Scientist: The target is the 16.4 kDa salivary protein from Lutzomyia longipalpis: MKFYIFGVFLVSFLALCNAEDYDKVKLTGRTVYISRSKAPWFTALDNCNRLRFTFAMIKSQKENEELTNALLSVIKSDEENVWIGGLRHDLDDYFRWISFGTALSKTSYTNWAPKEPTGRPHRTQNDEFCMQMSFKDGGKWSDNTCWRKRLYVCEKRD

The starting minibinder is: MDEDDEEDEEEVKEMIKELEKLLKETKDPDIKIILRALLRHFKNEGKNKKFKVDFKKLRAFLRRLLQ

Predicted structure:
Amino acid sequence: MKFYIFGVFLVSFLALCNAEDYDKVKLTGRTVYISRSKAPWFTALDNCNRLRFTFAMIKSQKENEELTNALLSVIKSDEENVWIGGLRHDLDDYFRWISFGTALSKTSYTNWAPKEPTGRPHRTQNDEFCMQMSFKDGGKWSDNTCWRKRLYVCEKRD
Amino acid sequence: MDEDDEEDEEEVKEMIKELEKLLKETKDPDIKIILRALLRHFKNEGKNKKFKVDFKKLRAFLRRLLQ
Repeated sequence: MKFYIFGVFLVSFLALCNAEDYDKVKLTGRTVYISRSKAPWFTALDNCNRLRFTFAMIKSQKENEELTNALLSVIKSDEENVWIGGLRHDLDDYFRWISFGTALSKTSYTNWAPKEPTGRPHRTQNDEFCMQMSFKDGGKWSDNTCWRKRLYVCEKRD
Repeated sequence: MDEDDEEDEEEVKEMIKELEKLLKETKDPDIKIILRALLRHFKNEGKNKKFKVDFKKLRAFLRRLLQ
């Protein structure tokens, strides 16, 4: 039985079982949800969308710094990288924020690590198409194979 | 080549056909990028063996993506 009438006591706990796998941090202009479980990039995208969030985007230095600080405060494990919502556009080195109808306004802001994005995997079968953030190294971005399991960040913008 | 490899190879071929069909049908630029990335992955079949793909989960994802 769904508990819609007087709140979300039972349905909220059932629906929030997935949200209870996240640490919630309120930032300027958005709330971010930092996963406690690792997933491949496409699964992370799906998980964010199923919660009615978007995969985290970074549109400014302020957004990058605030997310970096939130990740440093929340993630206590040895993890150094998280998935964020950038995906390479075809064969070009250009990445696109996957927002599903939120305008990807042209943004000049980038924060790639030195020599990133490489577009070159470790000479393996997969090219690196998915964007990660090194939150213990200045919040710099890099690409990696989309099938690697990582912690990830969803967001809800105000 | 054992039976599991032949089944995976057949699954990859069917996935490529499905992705190509979906790519022709979709107009959303974000969905197109996702479908092309998946197509590139599966078309590089000799490079795919590092990461086992759960095709049931992938098809469920594609159905949700396209709703």

Colleague: Every structure and outcome here is a computed prediction, and nothing is measured.

Scientist: The first variant puts p.Ile31Leu and p.Phe51Leu into the binder. Ile31 in helix 2 touches target Phe100, and loop residue Phe51 lies against target Thr145, Trp147 and Arg148. How does it fare?

Colleague: It ranks far below the starting design, with no reliable placement on the target. Leucine may not replace the broad ring at 51, but either mutation could be responsible.

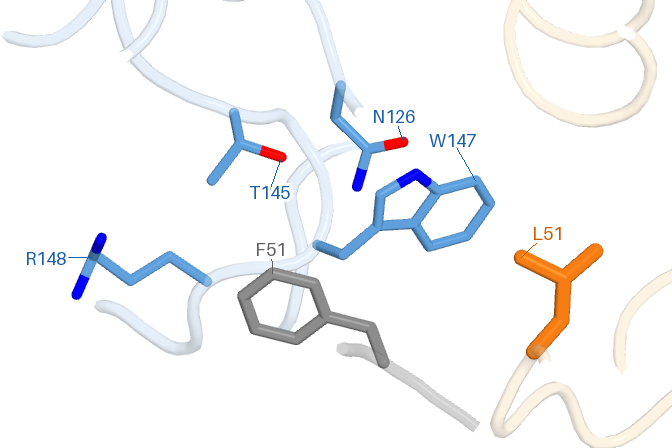
Binder p.Phe51Leu overlaid on the starting pose near target Thr145, Trp147 and Arg148, with the old side chain gray, the new one orange and target residues blue. These views use one predicted model apiece and draw its polar contacts as dashes; some don't hold up in repeat predictions, and the text doesn't count them.

Scientist: What about p.Ile31Val with p.Leu38Phe? Leu38, also in helix 2, meets target Phe42 and Trp147.

Colleague: That underperforms in silico. Both new residues keep the old partners and binder Arg40 gains a salt bridge to target Asp90, but contacts with target Leu87, Thr145 and Phe42 disappear elsewhere. The bulkier ring may push neighbours away, though its effect is not isolated.

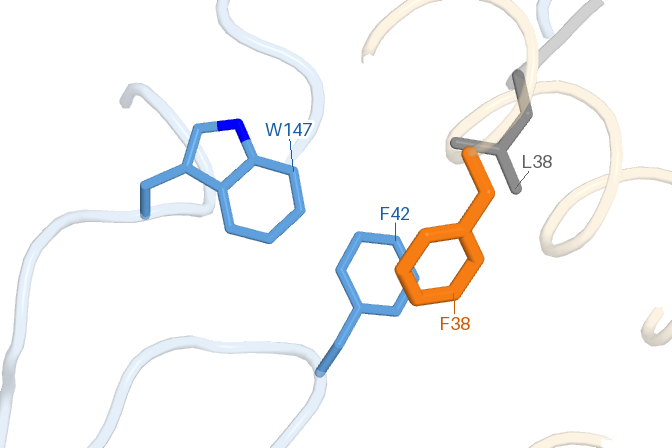
Binder p.Leu38Phe beside target Phe42 and Trp147.

Scientist: And p.Ile34Val? Ile34 in helix 2 sits among target Phe42, Leu87 and Phe100.

Colleague: It is predicted to bind more weakly. Valine retains only target Phe42, so being a carbon shorter probably leaves this hydrophobic patch underfilled.

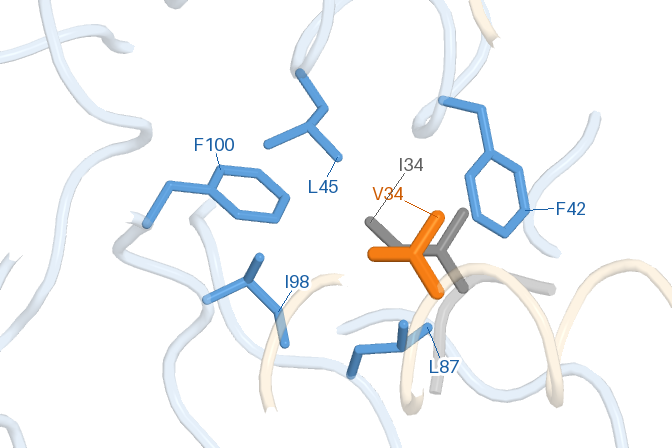
Binder p.Ile34Val among target Phe42, Leu87 and Phe100.

Scientist: Lys57 in helix 3 has no consistent target contact. What does p.Lys57Ala do?

Colleague: It is predicted to be very harmful, leaving the binding mode uncertain. The contacts don't explain why.

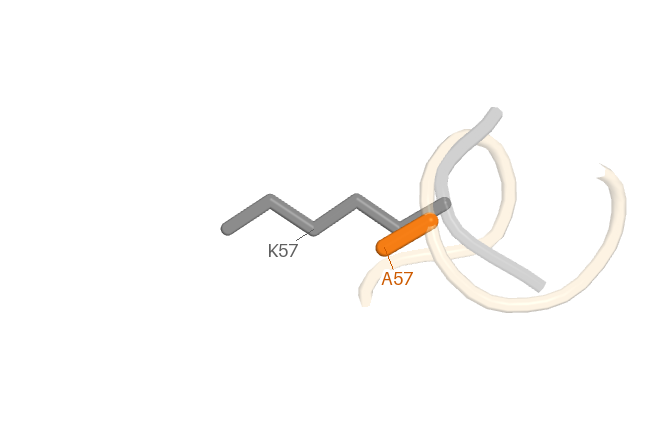
Binder p.Lys57Ala, with no target residue near enough to draw.

Scientist: Take p.Ala37Asp with p.Arg40Tyr, in helix 2. Ala37 rests on target Leu87, and Arg40 lies near the similarly charged target Arg88.

Colleague: The variant ranks much lower and has no dependable docked structure. Burying a carboxylate against leucine is usually costly, but the tyrosine could contribute too.

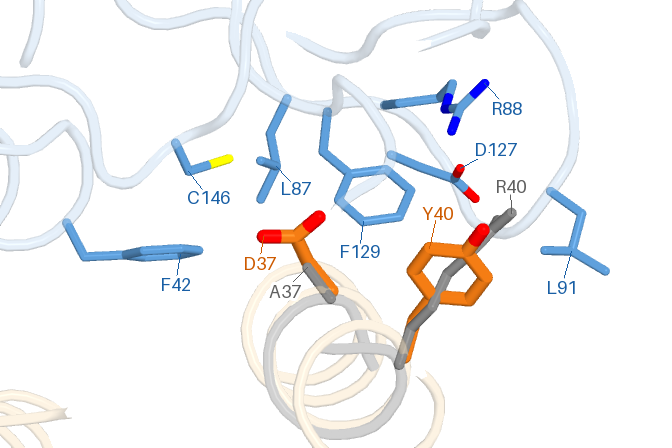
Binder p.Ala37Asp and p.Arg40Tyr overlaid on the starting pose near target Leu87, Arg88 and Phe129.

Scientist: How about p.Arg40Gly with p.Asn44Ser? Arg40 neighbours target Arg88, while Asn44, further along the helix, grazes target Gln125.

Colleague: Weaker binding is predicted. Gly40 only brushes target Asp90 and Phe129, and Ser44 target Asn126 and Asp127. Binder Arg36 and Ala37 pick up target His89, but binder Asp30 loses its salt bridge to target Arg96. Glycine may also loosen the helix.

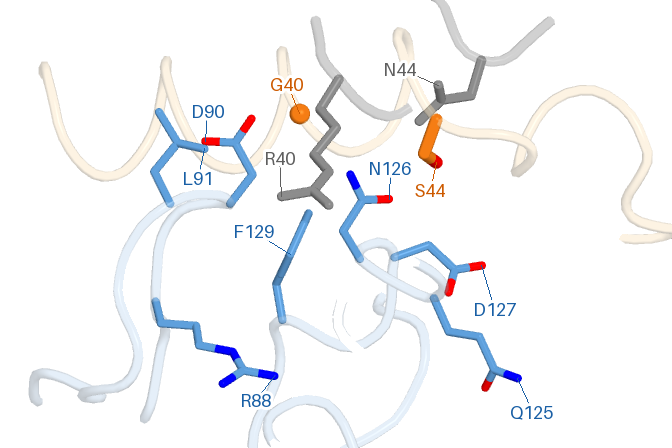
Binder p.Arg40Gly and p.Asn44Ser near target Arg88, Asp90, Gln125 and Asp127.

Scientist: His41 in helix 2 leans on target Trp147 and hydrogen-bonds to it. What happens with p.His41Gln?

Colleague: It outperforms the start in silico and becomes the current lead. Gln41 hydrogen-bonds to the backbone of target Asp127 and Cys146, nestles against Cys146 and Trp147, and makes a backbone hydrogen bond with Trp147. Its flexible amide, both donor and acceptor, probably suits that exposed backbone. The pose also shifts: binder Asp30 trades target Arg96 and Phe100 for Thr102 and Ala103, and binder Arg40 forms a salt bridge with target Asp90.

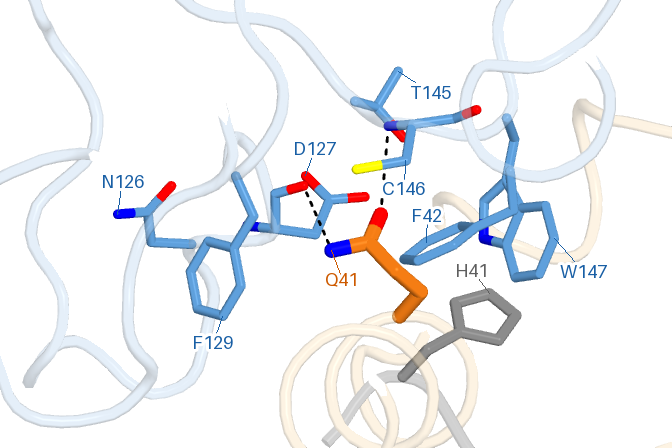
Binder p.His41Gln beside target Asp127, Cys146 and Trp147.

Scientist: In this lead, Ile34 touches target Ile98. What does p.Ile34Val do here?

Colleague: It ranks far lower. Valine contacts target Phe42 as well as Ile98, but binder Asp30 leaves target Thr102 and Ala103, and binder Gln41 loses its bond to target Cys146. The shorter side chain may make the helix settle differently.

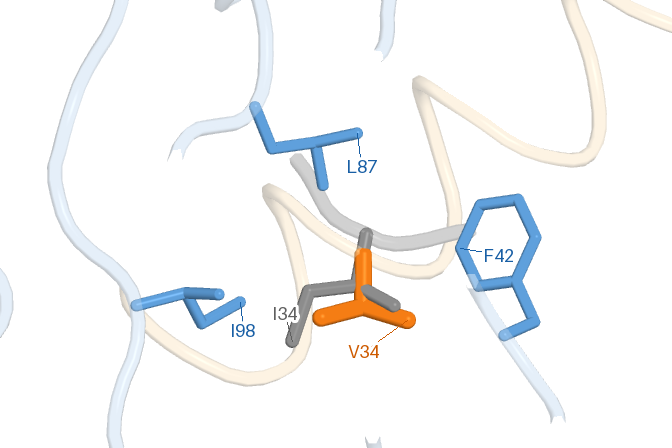
Binder p.Ile34Val near target Phe42, Leu87 and Ile98.

Scientist: And p.Leu38Val with p.Gln41Asn? Leu38 touches target Phe42 and Trp147, and Gln41 bonds to target Asp127, Cys146 and Trp147.

Colleague: Predicted binding is much weaker, and no trustworthy arrangement emerges. Both side chains shorten, so either may fall short of its partners.

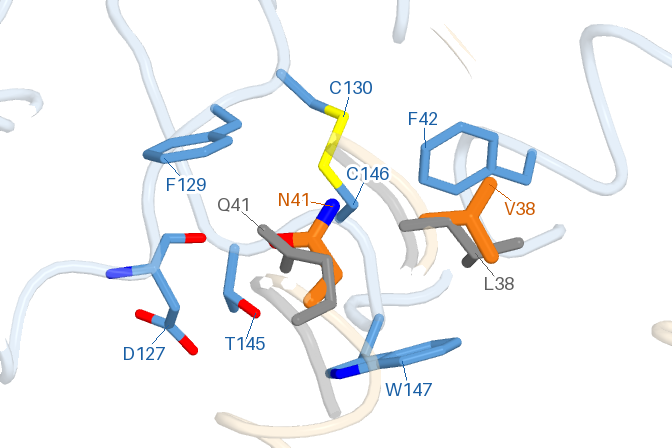
Binder p.Leu38Val and p.Gln41Asn overlaid on the lead's pose near target Phe42, Asp127, Cys146 and Trp147.

Scientist: What about p.Ala37Val, where alanine meets target Leu87?

Colleague: That is predicted to be harmful. Valine adds target Phe42 and Phe129, yet binder Gln41 loses its bond to target Cys146, and binder Asp30 moves back toward target Arg96. The added bulk seems to displace the helix.

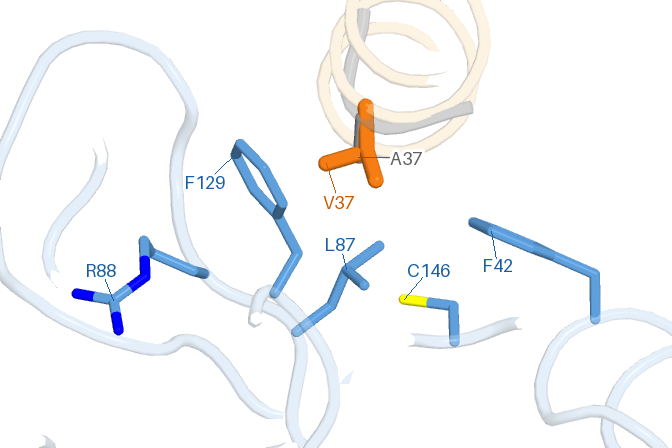
Binder p.Ala37Val among target Phe42, Leu87 and Phe129.

Scientist: Phe61 in helix 3 contacts target Phe42, Leu45, Asp46 and Phe100. How does p.Phe61Leu compare?

Colleague: It underperforms badly in silico, and where it sits becomes unclear. Leucine presumably cannot fill a site shaped for a flat aromatic ring.

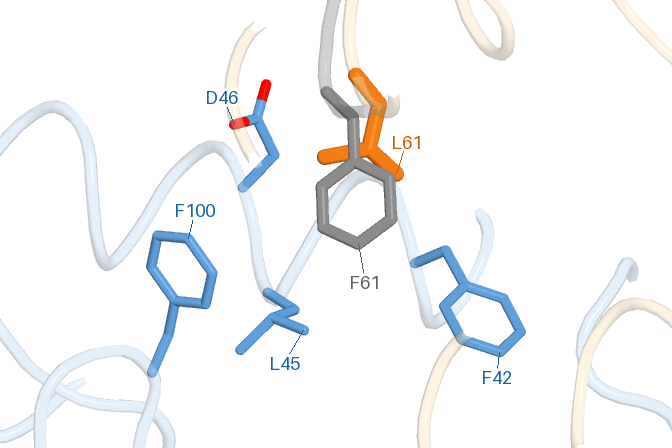
Binder p.Phe61Leu near target Phe42, Leu45, Asp46 and Phe100.

Scientist: Suppose Ala37, against target Leu87, changes through p.Ala37Met.

Colleague: The variant ranks far below the current lead. Methionine reaches target Leu87 and Phe129, but binder Arg40 loses its salt bridge to target Asp90, and binder Gln41 its bond to target Cys146. As with valine, there seems to be too little room.

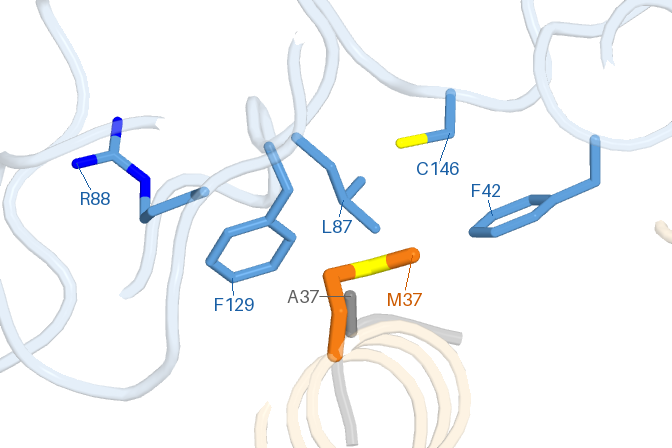
Binder p.Ala37Met beside target Leu87 and Phe129.

Scientist: Consider p.Gln41Lys with p.Phe61Met. Gln41 bonds to target Asp127, Cys146 and Trp147, and Phe61 fills the site by target Phe42 and Phe100.

Colleague: Together they are predicted to be very harmful, with no convincing fit. Lysine's side chain cannot accept hydrogen bonds and methionine lacks a ring, so either could be the cause.

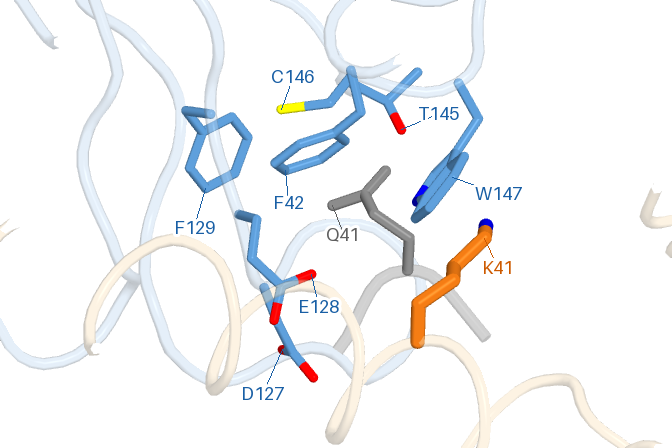
Binder p.Gln41Lys near target Asp127, Cys146 and Trp147.

Scientist: And p.Ile31Phe with p.Phe51Met? Ile31 now just skims target Gly101, while Phe51 still lies against target Thr145, Trp147 and Arg148.

Colleague: This ranks much lower, with its position on the target unresolved. Losing the ring at 51 is again a plausible reason, but again position 31 changes too.

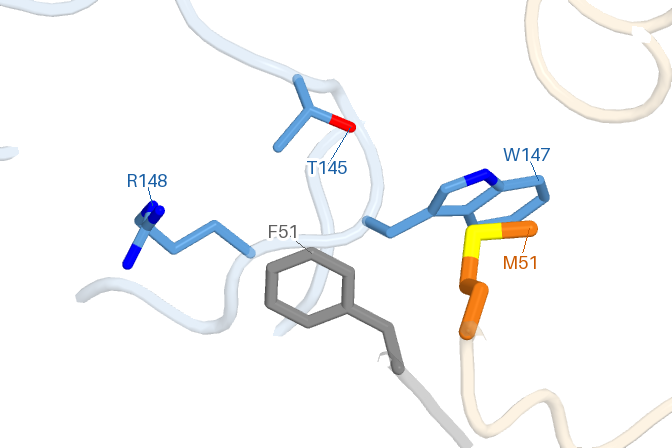
Binder p.Phe51Met overlaid on the lead's pose beside target Thr145, Trp147 and Arg148.

Scientist: What about p.Arg36Glu with p.Glu45Ile, both in helix 2? Arg36 touches target Asp90, and Glu45 has no lasting partner on the target.

Colleague: The variant is predicted to bind more tightly and becomes the current lead, keeping Gln41. Glu36 rests against target His89, and Ile45 against target Trp147. Binder Ala37 also gains target His89, binder Gln41 hydrogen-bonds to target Thr145, and binder Leu58 reaches target Trp147. More hydrophobic cover for the tryptophan is a plausible reason, but neither mutation can be credited alone.

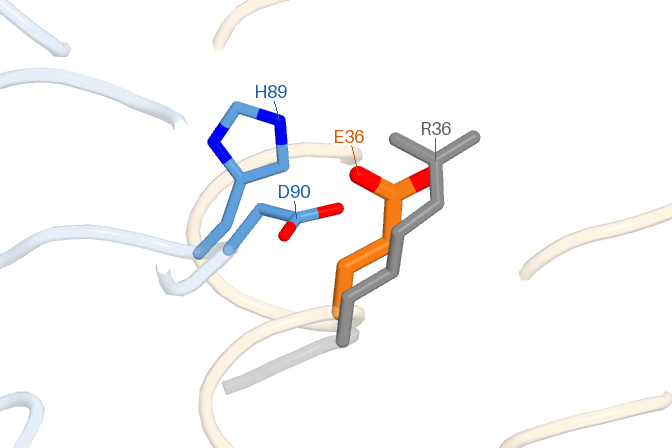
Binder p.Arg36Glu beside target His89 and Asp90.

Scientist: Loop residue Asn48 makes only glancing contact with target Asn126. Does p.Asn48Glu matter?

Colleague: It is predicted to be harmless, ranking about level, so the lead keeps Asn48. Glutamate likewise just grazes target Asn126, though binder Asn44 loses some contact with target Asp127. The position is probably too peripheral to matter much.

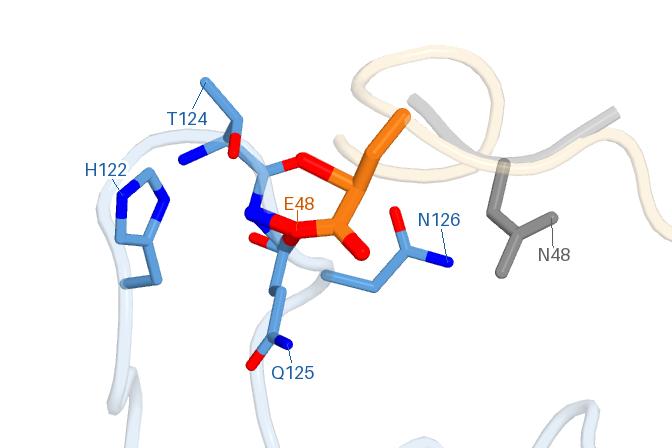
Binder p.Asn48Glu near target Gln125 and Asn126.

Scientist: And p.Asn48Glu together with p.Ala37Val? Asn48 is beside target Asn126, and Ala37 now touches target Leu87 and His89.

Colleague: The pair underperforms in silico. Val37 contacts target Phe42, Leu87 and Phe129, and Glu48 approaches the negative charge of target Asp127. Binder Asn44 loses its hydrogen bond to that aspartate, and binder Leu58 leaves target Trp147. Given each mutation's result alone, valine is the likelier cause.

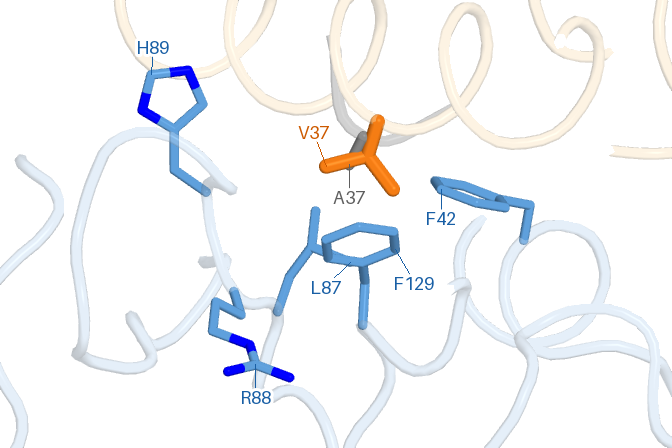
Binder p.Ala37Val among target Phe42, Leu87, His89 and Phe129.

Scientist: Ile33 in helix 2 lies against target His89, Arg96 and Ala103. What does p.Ile33Leu give?

Colleague: It ranks lower. Leucine exchanges target Ala103 for Leu87, Arg88 and Ile98, while binder Asn44 loses some contact with target Asp127 and binder Arg64 leaves target Phe100. Its different branching may nudge the binder, so extra local contacts need not mean a better fit.

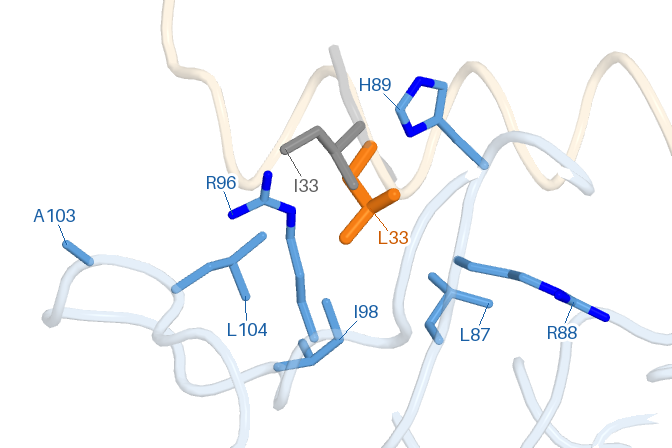
Binder p.Ile33Leu among target Leu87, His89, Arg96, Ile98 and Ala103.

Scientist: And p.Phe61Tyr, where the ring meets target Phe42, Leu45, Asp46 and Phe100?

Colleague: Far weaker binding is predicted. Tyrosine keeps those partners, but binder Leu58 loses target Trp147 and binder Arg64 loses target Phe100. The hydroxyl may be hard to accommodate in a snug, largely nonpolar site.

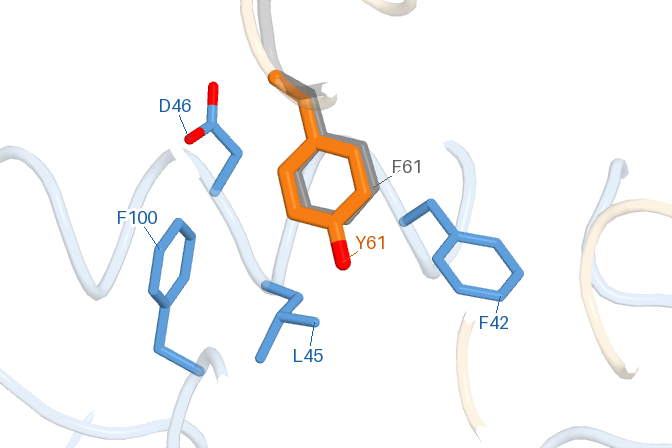
Binder p.Phe61Tyr among target Phe42, Leu45, Asp46 and Phe100.

Scientist: Which design is best overall?

Colleague: The one carrying p.Arg36Glu, p.His41Gln and p.Glu45Ile, which ranks far above the start and has a confidently predicted interface. Its sequence is: MDEDDEEDEEEVKEMIKELEKLLKETKDPDIKIILEALLRQFKNIGKNKKFKVDFKKLRAFLRRLLQ

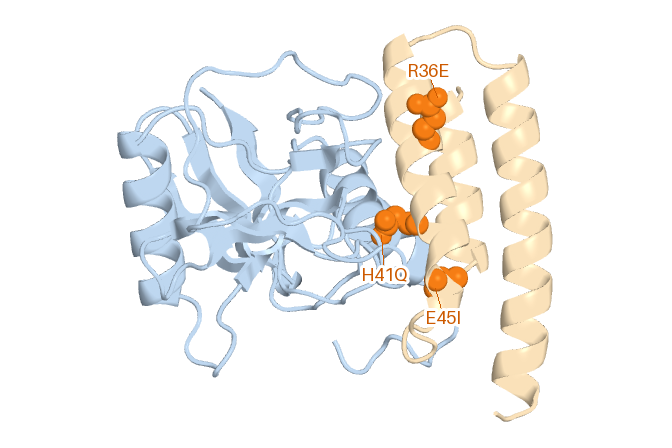
The final complex, with the target pale blue, the binder pale orange and side chains that differ from the start as orange spheres.

Scientist: So what does this target want from a binder?

Colleague: The predictions favor hydrophobic cover for two aromatic regions. Target Trp147 is surrounded by binder Phe42, Ile45, Phe51, Val53 and Leu58. The patch around target Phe42 and Phe100 takes binder Leu38, Phe61 and Leu65, with binder Arg64 forming a salt bridge to target Asp46 alongside. Position 61 seems to need phenylalanine, as both leucine and tyrosine rank far lower.

Along helix 2, they favor isoleucine at 33 and 34, a small alanine at 37, and glutamine at 41 to hydrogen-bond with the target backbone at Asp127 and Cys146. Glu36 and Ile45 are supported as a pair, while position 48 tolerates asparagine or glutamate.

They argue against enlarging binder position 37, shortening 34, or swapping Lys57 for alanine, although that last result is unexplained. Keeping binder Ile31, Leu38, Arg40 and Phe51 looks prudent, but the evidence there comes only from paired mutations.